Questions and answers on an antibody against a tautomerase-domain protein from Patulibacter

Target, a 4-oxalocrotonate tautomerase domain-containing protein: MPILHVRALPTHDPTDVRSVVEGLCEDVAAATGIALAEISVTWTWLAAGHYATGGTAGAAQAEDEHPILVDVLVADRHPQERIERLLLAVADGLGRRTEVTRENVVVTAVPVRSGHVLGRGRIERW
Starting antibody, heavy-chain and light-chain variable domains: VH: DVQLKQSGPGLVQPSQSLSITCTVSGFSLTSYRVHWVRQSPGKGLEWLGVIYASGSTDYNAAFISRLTISKDNSKSQVFFKMNSLQANDTGIYYCGRGGPPVDFLYWGQGTSVTVSS VL: DIQMTQTTSSLSASLGDRVTISCRASQDISKFLNWYQQKPDGTVKLLIYYADDLQSGVPSRFSGSGSGTDYSLTISNLEQEDIATYFCQQRFGSQRTFGGGTKLEIK

Predicted structure:
């Protein structure tokens, strides 16, 4: 872990999602020192009209509206500075590779307590 | 090899229309957007607009009343039409292939346009 | 519209020099800035995107830097082929705008 869940509206041009999710893994590893093998990123396309902000549903991904949403499940053992670098790396990584500005990305850290992860057949503790 | 080849008239009378065809190769218009920009002595480089892979368009607000960008995906052609040309529309017009986060990764060779009375 | 200013319109330097070209935006553009090279024959190519990312196939003597409103392009170890005009361009807003250009000449 960390585990990043990305949700976005359809883009005006096809997005190379493989390249984006692989690049985000690398960016998070570089910014935080977390081993690349521990990082997961998923991408979910939201259907047109299935995402509202301020009471308005969006049909397609605008550069400055309907921010791309990212939830980051992350162990609660990391110092605050590392969490901040992680969040910034995700927003910057999307800004490098997609149509949105990094200001049009919302990244939320969701801390996970020790013993609340089952991975590789065992309960993980820290 | 990605190429954008431009055709169209070089000399235009005032108040007439300018039409430029950008013929692309090495990529599909269903996958990549195409931008237009011009370069003039008085105003330098000005972005004019874009046609997205989806067929949607965005225009520079100063040109939206007289500019139309369209395309034919099967012919690999992007069409630029600007009405009511005046002398200050003289310049070199470029098409370019973009893709996030870049507007002009590959450039056409340019079309020199002179508007004279 | 976001105004892009390149205050130096012309610059002369010697072969082997390190040259820095500046570009200022009228507001924070969050590194949504590209650098283009226009050769004397009119051909244009991308050098730098996202302020500091080197485009594939561009020599490593080119580099970009900056954030917020202030950006620069640096050419280390200047070569004859670097004679060109250099433009910055923002894509932070939907209305893309360019700097006025900096013409680089070799002494």
């Amino acid at each position: 872990m960390p585990i990043l869940h990305v949700r976005a509206l359809p883009t005006h041009d096809p997005t190379d999602v493989r390249s984006v999710v692989e690049g985000l893994c690398e960016d998070v590893a570089a910014a935080t020192g977390i081993a690349l093998a521990e990082i997961s990123v998923t991408w979910t396309w939201l259907a047109a009209g299935h995402y509202a902000t301020g009471g308005t549903a969006g049909a397609a991904q605008a550069e400055d509206e309907h921010p791309i949403l990212v939830d980051v499940l992350v162990a609660d053992r990391h110092p605050q500075e590392r969490i901040e670098r992680l969040l910034l790396a995700v927003a910057d990584g999307l800004g490098r590779r997609t149509e949105v500005t990094r200001e049009n990305v919302v990244v939320t850290a969701v801390p996970v307590r020790s013993g609340h992860v089952l991975g590789r057949g065992r309960i993980e503790r820290w | 090899d990605v190429q954008l080849k431009q055709s169209g008239p070089g000399l235009v009378q005032p108040s007439q229309s300018l039409s430029i065809t950008c013929t692309v190769s090495g990529f599909s218009l269903t996958s990549y957007r195409v931008h237009w920009v011009r370069q003039s002595p008085g105003k330098g480089l000005e972005w004019l607009g874009v046609i997205y892979a989806s067929g949607s368009t965005d225009y520079n607000a100063a040109f939206i009343s007289r500019l139309t960008i369209s395309k034919d995906n099967s012919k690999s052609q992007v069409f630029f039409k600007m009405n009511s040309l005046q002398a200050n529309d003289t310049g070199i017009y470029y098409c370019g292939r973009g893709g996030p986060p870049v507007d002009f990764l590959y450039w056409g060779q340019g079309t020199s346009v002179t508007v004279s009375s | 519209d976001i105004q892009m200013t390149q205050t130096t319109s012309s610059l002369s330097a010697s072969l082997g020099d390190r040259v820095t070209i500046s570009c200022r935006a009228s507001q924070d553009i969050s590194k949504f800035l590209n650098w283009y090279q226009q050769k004397p024959d009119g051909t244009v190519k991308l050098l730098i995107y996202y302020a500091d990312d080197l485009q594939s196939g561009v020599p490593s003597r080119f580099s970009g830097s900056g954030s917020g409103t202030d950006y620069s392009l640096t050419i280390s170890n200047l070569e004859q082929e670097d004679i060109a005009t250099y433009f910055c361009q923002q894509r932070f807003g939907s209305q893309r705008t360019f700097g006025g250009g900096t013409k680089l000449e070799i002494k």

Q: Where does the antibody sit, and how far can the answers be trusted?
A: It covers a helix face (D92, G95, R96, R97) and nearby loops (H12 to P14, E63, D64, T98 to E103). The site mixes acids with arginines. In the starting model, heavy-chain R33 pairs with target D13 and E99, light-chain D53 with target R96, and light-chain R96 with target E63. Light-chain F32, Y50 and F92 supply aromatic packing. Structures and binding changes alike are computed, and no measurement has confirmed them. Numbering is sequential along each chain.

1. Q: Could you give me your best estimate of whether heavy-chain S31E, S56V and L105A with light-chain G93S strengthen, weaken or preserve binding? S31 (first heavy-chain loop) grazes target D13 and P14, S56 (second loop) brushes H12, L105 (third loop) has no steady contact, and G93 (third light-chain loop) grazes E63.
A: Binding strengthens, by this prediction, and the variant becomes the running best. V56 now packs against target H12, while the other three positions keep their slight contacts or lack of them. Valine's greasier, bulkier side chain may help there, but the mutations came together and none can claim the credit.

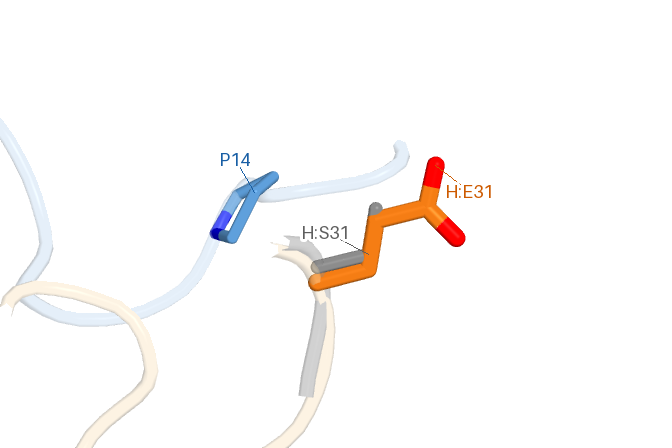
Close-up of heavy-chain S31E near target P14, with the old side chain in gray, the new one in orange and the target residue in blue. In every panel, a dashed line is a polar contact in that particular model; the description keeps to bonds found in a majority of the models.

2. Q: If you can, please tell me: with heavy-chain T30R, A53K and P101S plus light-chain Y50R, does the binder become less sticky toward the target? T30 only grazes P14. A53 packs on D13, and its backbone hydrogen-bonds to that residue. P101 packs on target R96, as does Y50, which also hydrogen-bonds to D92.
A: Yes, far less sticky, by prediction, so the running best stays. The model no longer places this antibody reliably, so there are no new contacts to read. One likely problem is Y50R, which brings a positive charge to the spot where tyrosine covers the target's own R96. The mutations are not separated.

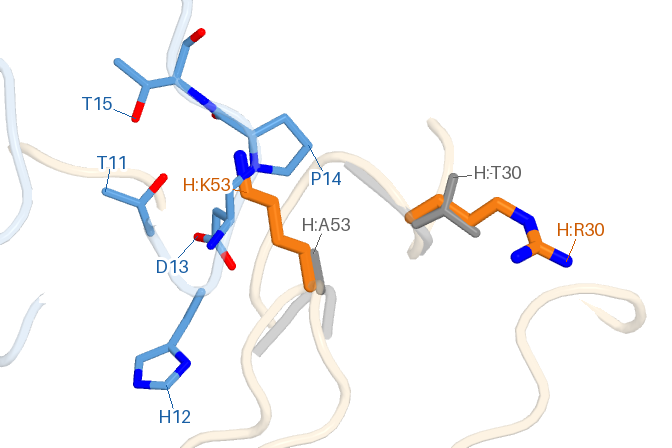
Close-up of heavy-chain A53K and T30R laid onto the earlier design's pose, with target T11, H12, D13, P14 and T15.

3. Q: How do heavy-chain E31I and light-chain F92L alter the way the binder recognises the target? E31 lightly touches D13 and P14; F92, in the third light-chain loop, packs on T101 and E103.
A: Recognition is predicted to be about unchanged, and the running best is kept. I31 still only grazes D13 and P14, and L92 still packs on T101 and E103. Leucine is probably greasy and large enough to stand in for phenylalanine here.

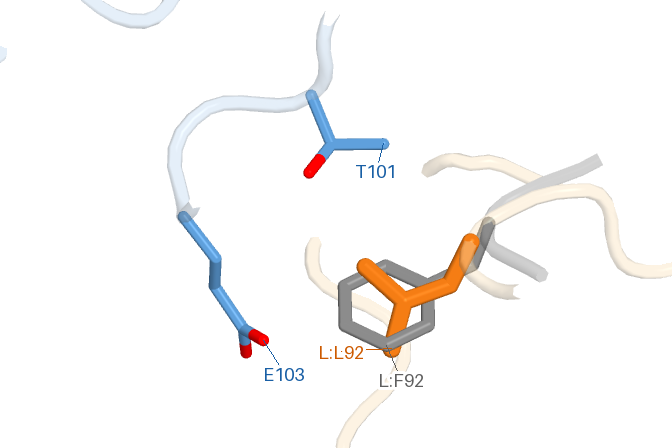
Close-up of light-chain F92L beside target T101 and E103.

4. Q: I have been asked to check this one: is the version with heavy-chain Y52K and light-chain S30I, Y50N and R96K a better binder than the running best? Y52 packs on H12, S30 grazes R102 and E103, Y50 packs on target R96 and hydrogen-bonds to D92, and light-chain R96 forms a salt bridge with E63.
A: No, it is predicted to be a far poorer binder, and the running best stands. No trustworthy placement emerges for the new side chains. Y50N may contribute, since small, polar asparagine offers less greasy cover for target R96. R96K keeps its positive charge, so lost charge cannot be blamed at that position, and the individual effects remain unknown.

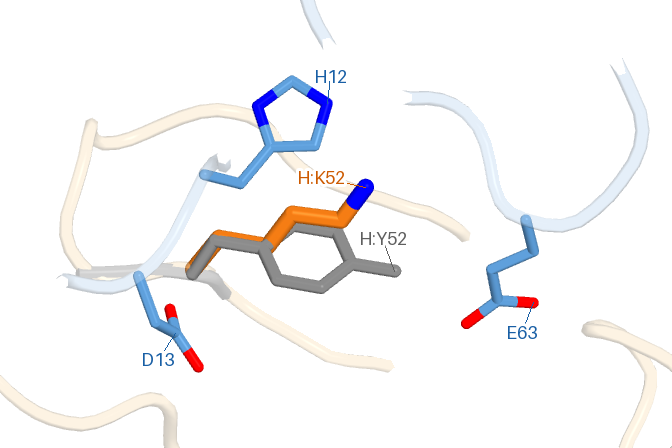
Close-up of heavy-chain Y52K laid onto the earlier design's pose, with target H12, D13 and E63.

5. Q: What is your best estimate for light-chain D53Y with R96N: stronger, weaker or preserved binding? D53, in the second light-chain loop, forms a salt bridge with target R96. Light-chain R96, in the third, forms one with target E63.
A: Much weaker, by this estimate, so the variant is set aside. The predicted complex loses its definition and gives no dependable contacts. Neither tyrosine nor asparagine carries a charge, so both salt bridges would be lost, which is a reasonable explanation for the pair but does not show which loss matters more.

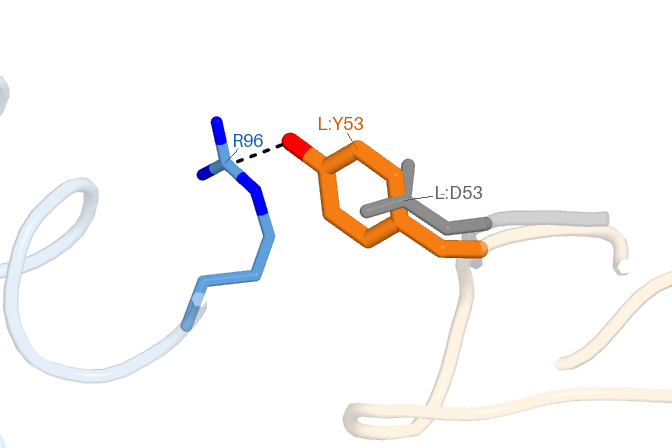
Close-up of light-chain D53Y beside target R96.

6. Q: With heavy-chain Y32V and light-chain F32Q, Y50I and R91F, does the binder become less sticky toward the target? Heavy-chain Y32 grazes D13. Light-chain F32 packs on G95, T101 and R102, Y50 packs on R96 and hydrogen-bonds to D92, and R91 lightly touches E63, G95, T98 and E99.
A: Yes, far less sticky, the model predicts, and the running best is unchanged. The antibody's position becomes too uncertain to assign contacts. F32Q is a plausible contributor, because it replaces a greasy aromatic ring with a polar side chain. With four mutations together, that remains a suspicion.

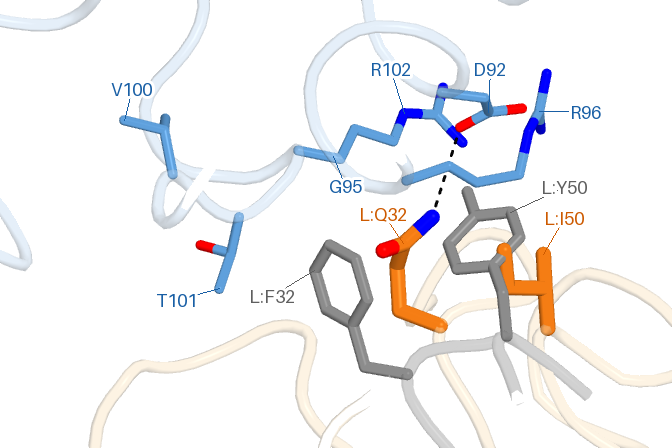
Close-up of light-chain F32Q and Y50I with target D92, G95, R96, V100, T101 and R102.

7. Q: How does heavy-chain V56R, on its own, alter the way the binder recognises the target? V56 packs on H12 from the second heavy-chain loop.
A: Recognition is predicted to be about the same, so V56 remains in the running best. R56 also packs on H12. Elsewhere, heavy-chain R33 gains a salt bridge with E63 and light-chain S30 packs on R102, yet these gains bring no clear benefit. Arginine's long side chain can probably cover H12 much as valine does.

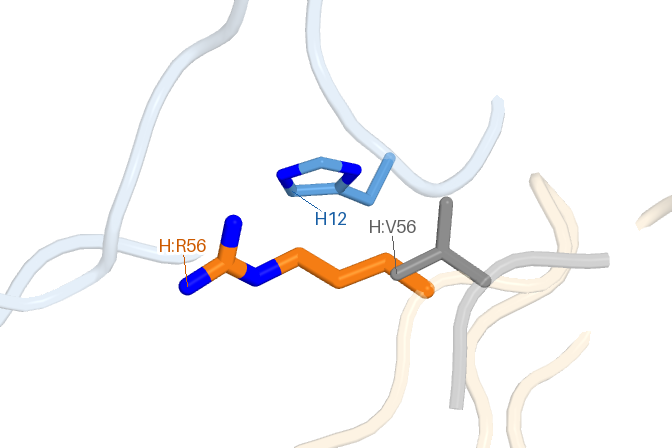
Close-up of heavy-chain V56R beside target H12.

8. Q: Is the version with heavy-chain R33E and V56P and light-chain Y50R and F92Y a better binder than the running best? R33 packs on D13 and forms salt bridges with D13 and E99. V56 packs on H12, Y50 packs on R96 and hydrogen-bonds to D92, and F92 packs on T101 and E103.
A: No, it is predicted to be a poorer one, and the running best holds. The antibody settles in a different pose: E33 and R50 have no steady contact, P56 grazes R102, and Y92 packs on G23 and E26, hydrogen-bonds to E26, and uses its backbone to hydrogen-bond to R96 and R97. R33E probably hurts the original pose by setting an acid against acids, though its share cannot be isolated.

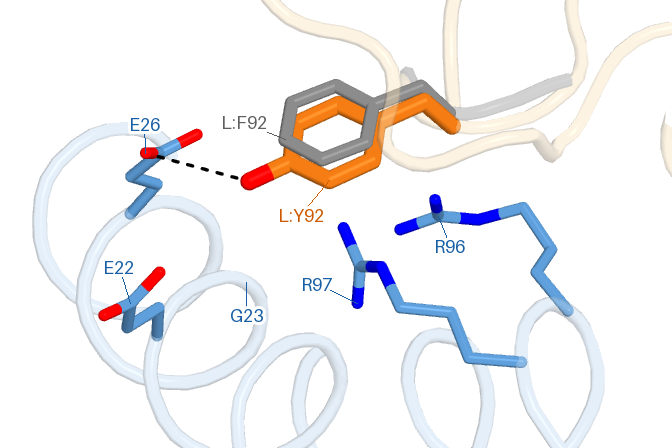
Close-up of light-chain F92Y, with the old binder laid onto the new pose and target E22, G23, E26, R96 and R97 drawn.

9. Q: Could you estimate whether light-chain S94L, alone, strengthens, weakens or preserves binding? S94, in the third light-chain loop, just grazes E63.
A: It strengthens binding, by this prediction, and L94 enters the running best. L94 itself still only grazes E63. Heavy-chain R33 gains a salt bridge with E63, but the contacts do not show how the leucine would bring that about.

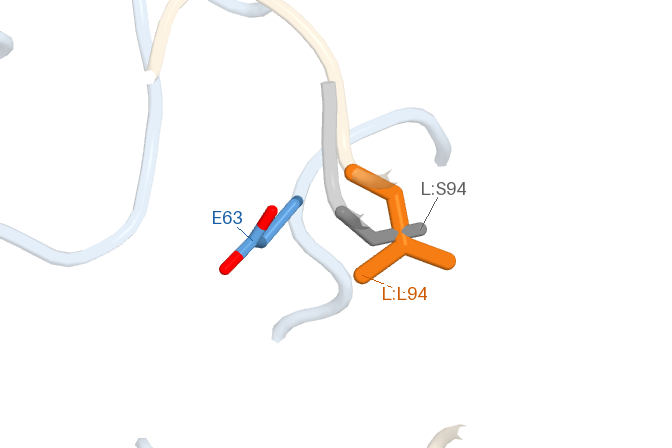
Close-up of light-chain S94L beside target E63.

10. Q: With light-chain Y50L and L94R, does the binder become less sticky? Y50 now packs on target R96 without its earlier hydrogen bonds to D92, and L94 grazes E63.
A: No, about equally sticky, by prediction, and the running best is retained. L50 still packs on R96, and R94 forms a salt bridge with D64. Light-chain R91, however, loses a hydrogen bond to the backbone of G95. The new charge pairing may simply be offset by losses elsewhere.

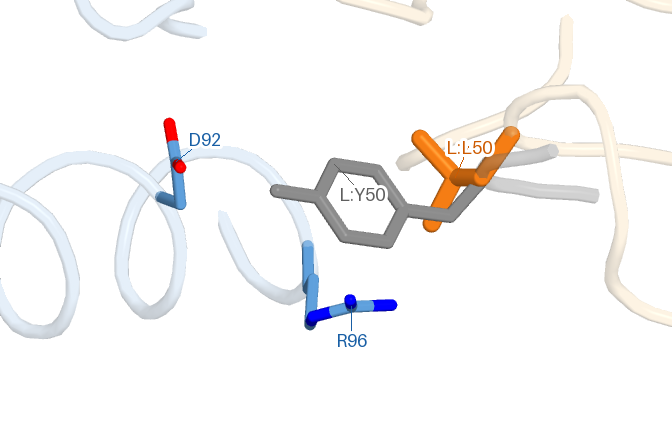
Close-up of light-chain Y50L with target D92 and R96.

11. Q: How do light-chain S30Y and F32L alter recognition of the target? Both lie in the first light-chain loop: S30 packs on R102, and F32 on G95 and T101.
A: Recognition is predicted to worsen, so neither mutation is kept. Y30 still packs on R102, but L32 keeps only T101 and loses G95. Light-chain K31 also comes close to target R96, another positive charge. Leucine's smaller, non-aromatic side chain may fill the F32 site less well, although S30Y is not ruled out as a cause.

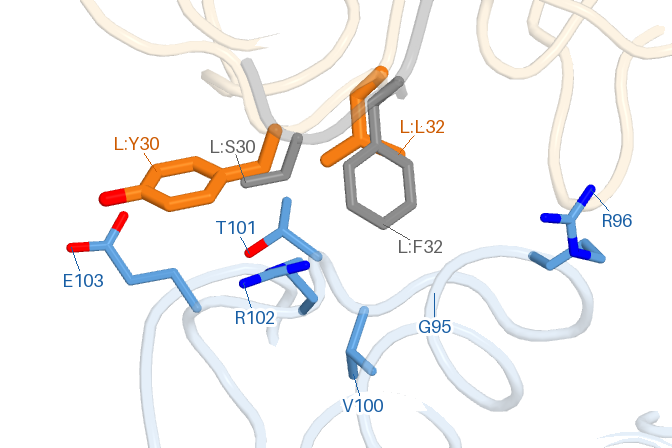
Close-up of light-chain F32L and S30Y with target G95, R96, V100, T101, R102 and E103.

12. Q: Would heavy-chain D58S with light-chain L94S make a better binder than the running best? D58, in the second heavy-chain loop, has no steady contact; L94 grazes E63.
A: Yes, it is the better binder, by prediction, and becomes the running best. S58 still touches nothing steadily, while S94 packs on and hydrogen-bonds to D64. Heavy-chain Y52 gains a hydrogen bond to E63, P100 shifts its packing from E99 to R97, and light-chain F32 gains D92 but loses T101. Since L94 earlier outdid this same serine, S94 alone is a doubtful explanation; removing D58's negative charge may help against an acid-rich site.

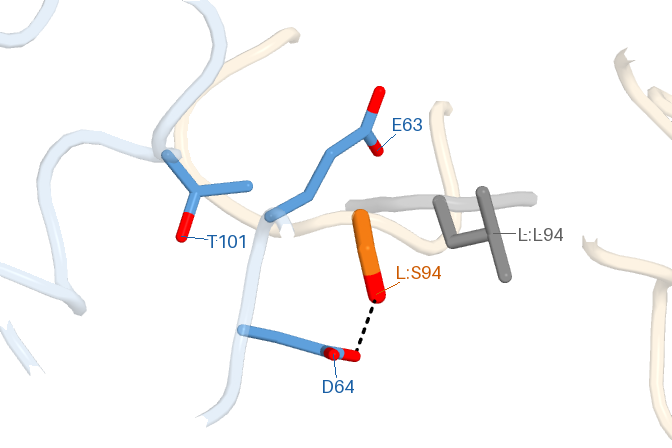
Close-up of light-chain L94S with target E63, D64 and T101.

13. Q: What is your best estimate for heavy-chain Y52M and P100L: stronger, weaker or preserved binding? Y52 packs on H12 and E63 and hydrogen-bonds to E63. P100, in the third heavy-chain loop, packs on R97 and T98.
A: Stronger, by this estimate, and both mutations join the running best. M52 keeps H12 but gives up E63, while L100 still packs on R97 and T98. These contacts do not explain the gain, nor do they show which mutation is responsible.

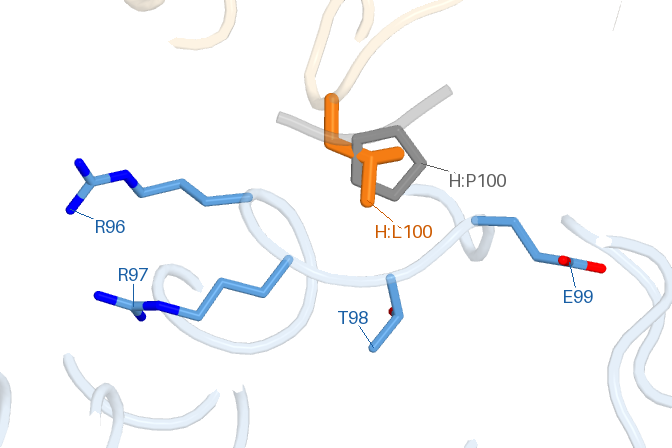
Close-up of heavy-chain P100L with target R96, R97, T98 and E99.

14. Q: With heavy-chain L100E and light-chain R96S, does the binder become less sticky? L100 packs on R97 and T98, and light-chain R96 forms a salt bridge with E63.
A: Yes, far less sticky, by prediction, and the running best is not replaced. The model cannot settle on a believable arrangement. Uncharged serine cannot replace arginine's salt bridge with E63, a likely part of the loss. The effect of L100E is unresolved.

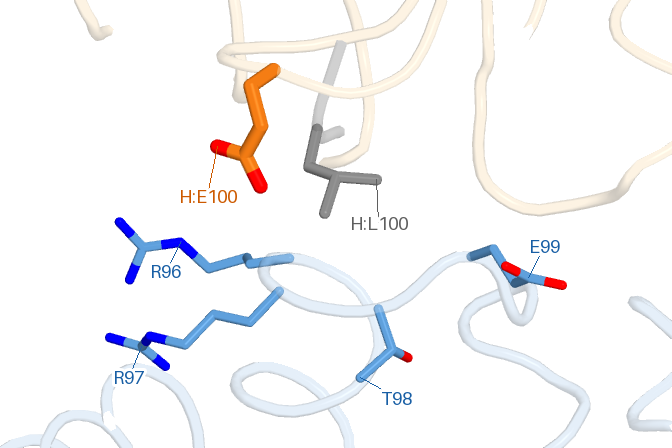
Close-up of heavy-chain L100E laid onto the earlier design's pose, with target R96, R97, T98 and E99.

Q: Which design is the overall best?
A: It is the one reached with Y52M and P100L, predicted to bind far better than the starting antibody.
Final antibody, heavy-chain and light-chain variable domains: VH: DVQLKQSGPGLVQPSQSLSITCTVSGFSLTEYRVHWVRQSPGKGLEWLGVIMASGVTSYNAAFISRLTISKDNSKSQVFFKMNSLQANDTGIYYCGRGGLPVDFAYWGQGTSVTVSS VL: DIQMTQTTSSLSASLGDRVTISCRASQDISKFLNWYQQKPDGTVKLLIYYADDLQSGVPSRFSGSGSGTDYSLTISNLEQEDIATYFCQQRFSSQRTFGGGTKLEIK

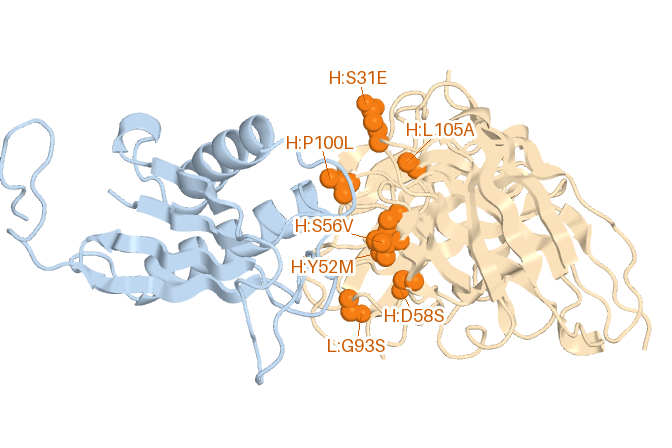
The whole final complex, with the target in pale blue, the binder in pale orange and the side chains that differ from the start as orange spheres.

Q: What does this target want from a binder?
A: The predictions favor matching its charges. Heavy-chain R33 answers D13, E63 and E99, light-chain R96 answers E63, and light-chain D53 answers target R96. Every variant that changes one of these is predicted to be worse, though always alongside other mutations. Even R96K appears only in a failing group, so keeping arginine is the cautious choice.

Between the charges, the site favors greasy cover. Light-chain F32 looks best left aromatic, since glutamine and leucine both appear in weaker variants. Position 50 should pack on target R96: tyrosine does, leucine seems tolerable, and arginine is best avoided. At position 92, phenylalanine or leucine fits the original pose. On the heavy chain, M52 and V56 cover H12, L100 covers R97 and T98, and small A53 sits close to D13. R56 performs about as well as V56.

Light-chain position 94 is less settled: leucine beats serine once, then serine returns in a better pair. Across the site, the predictions advise against placing acids beside D13 and E99, adding positive charge beside target R96, or trading the greasy packing for small polar groups.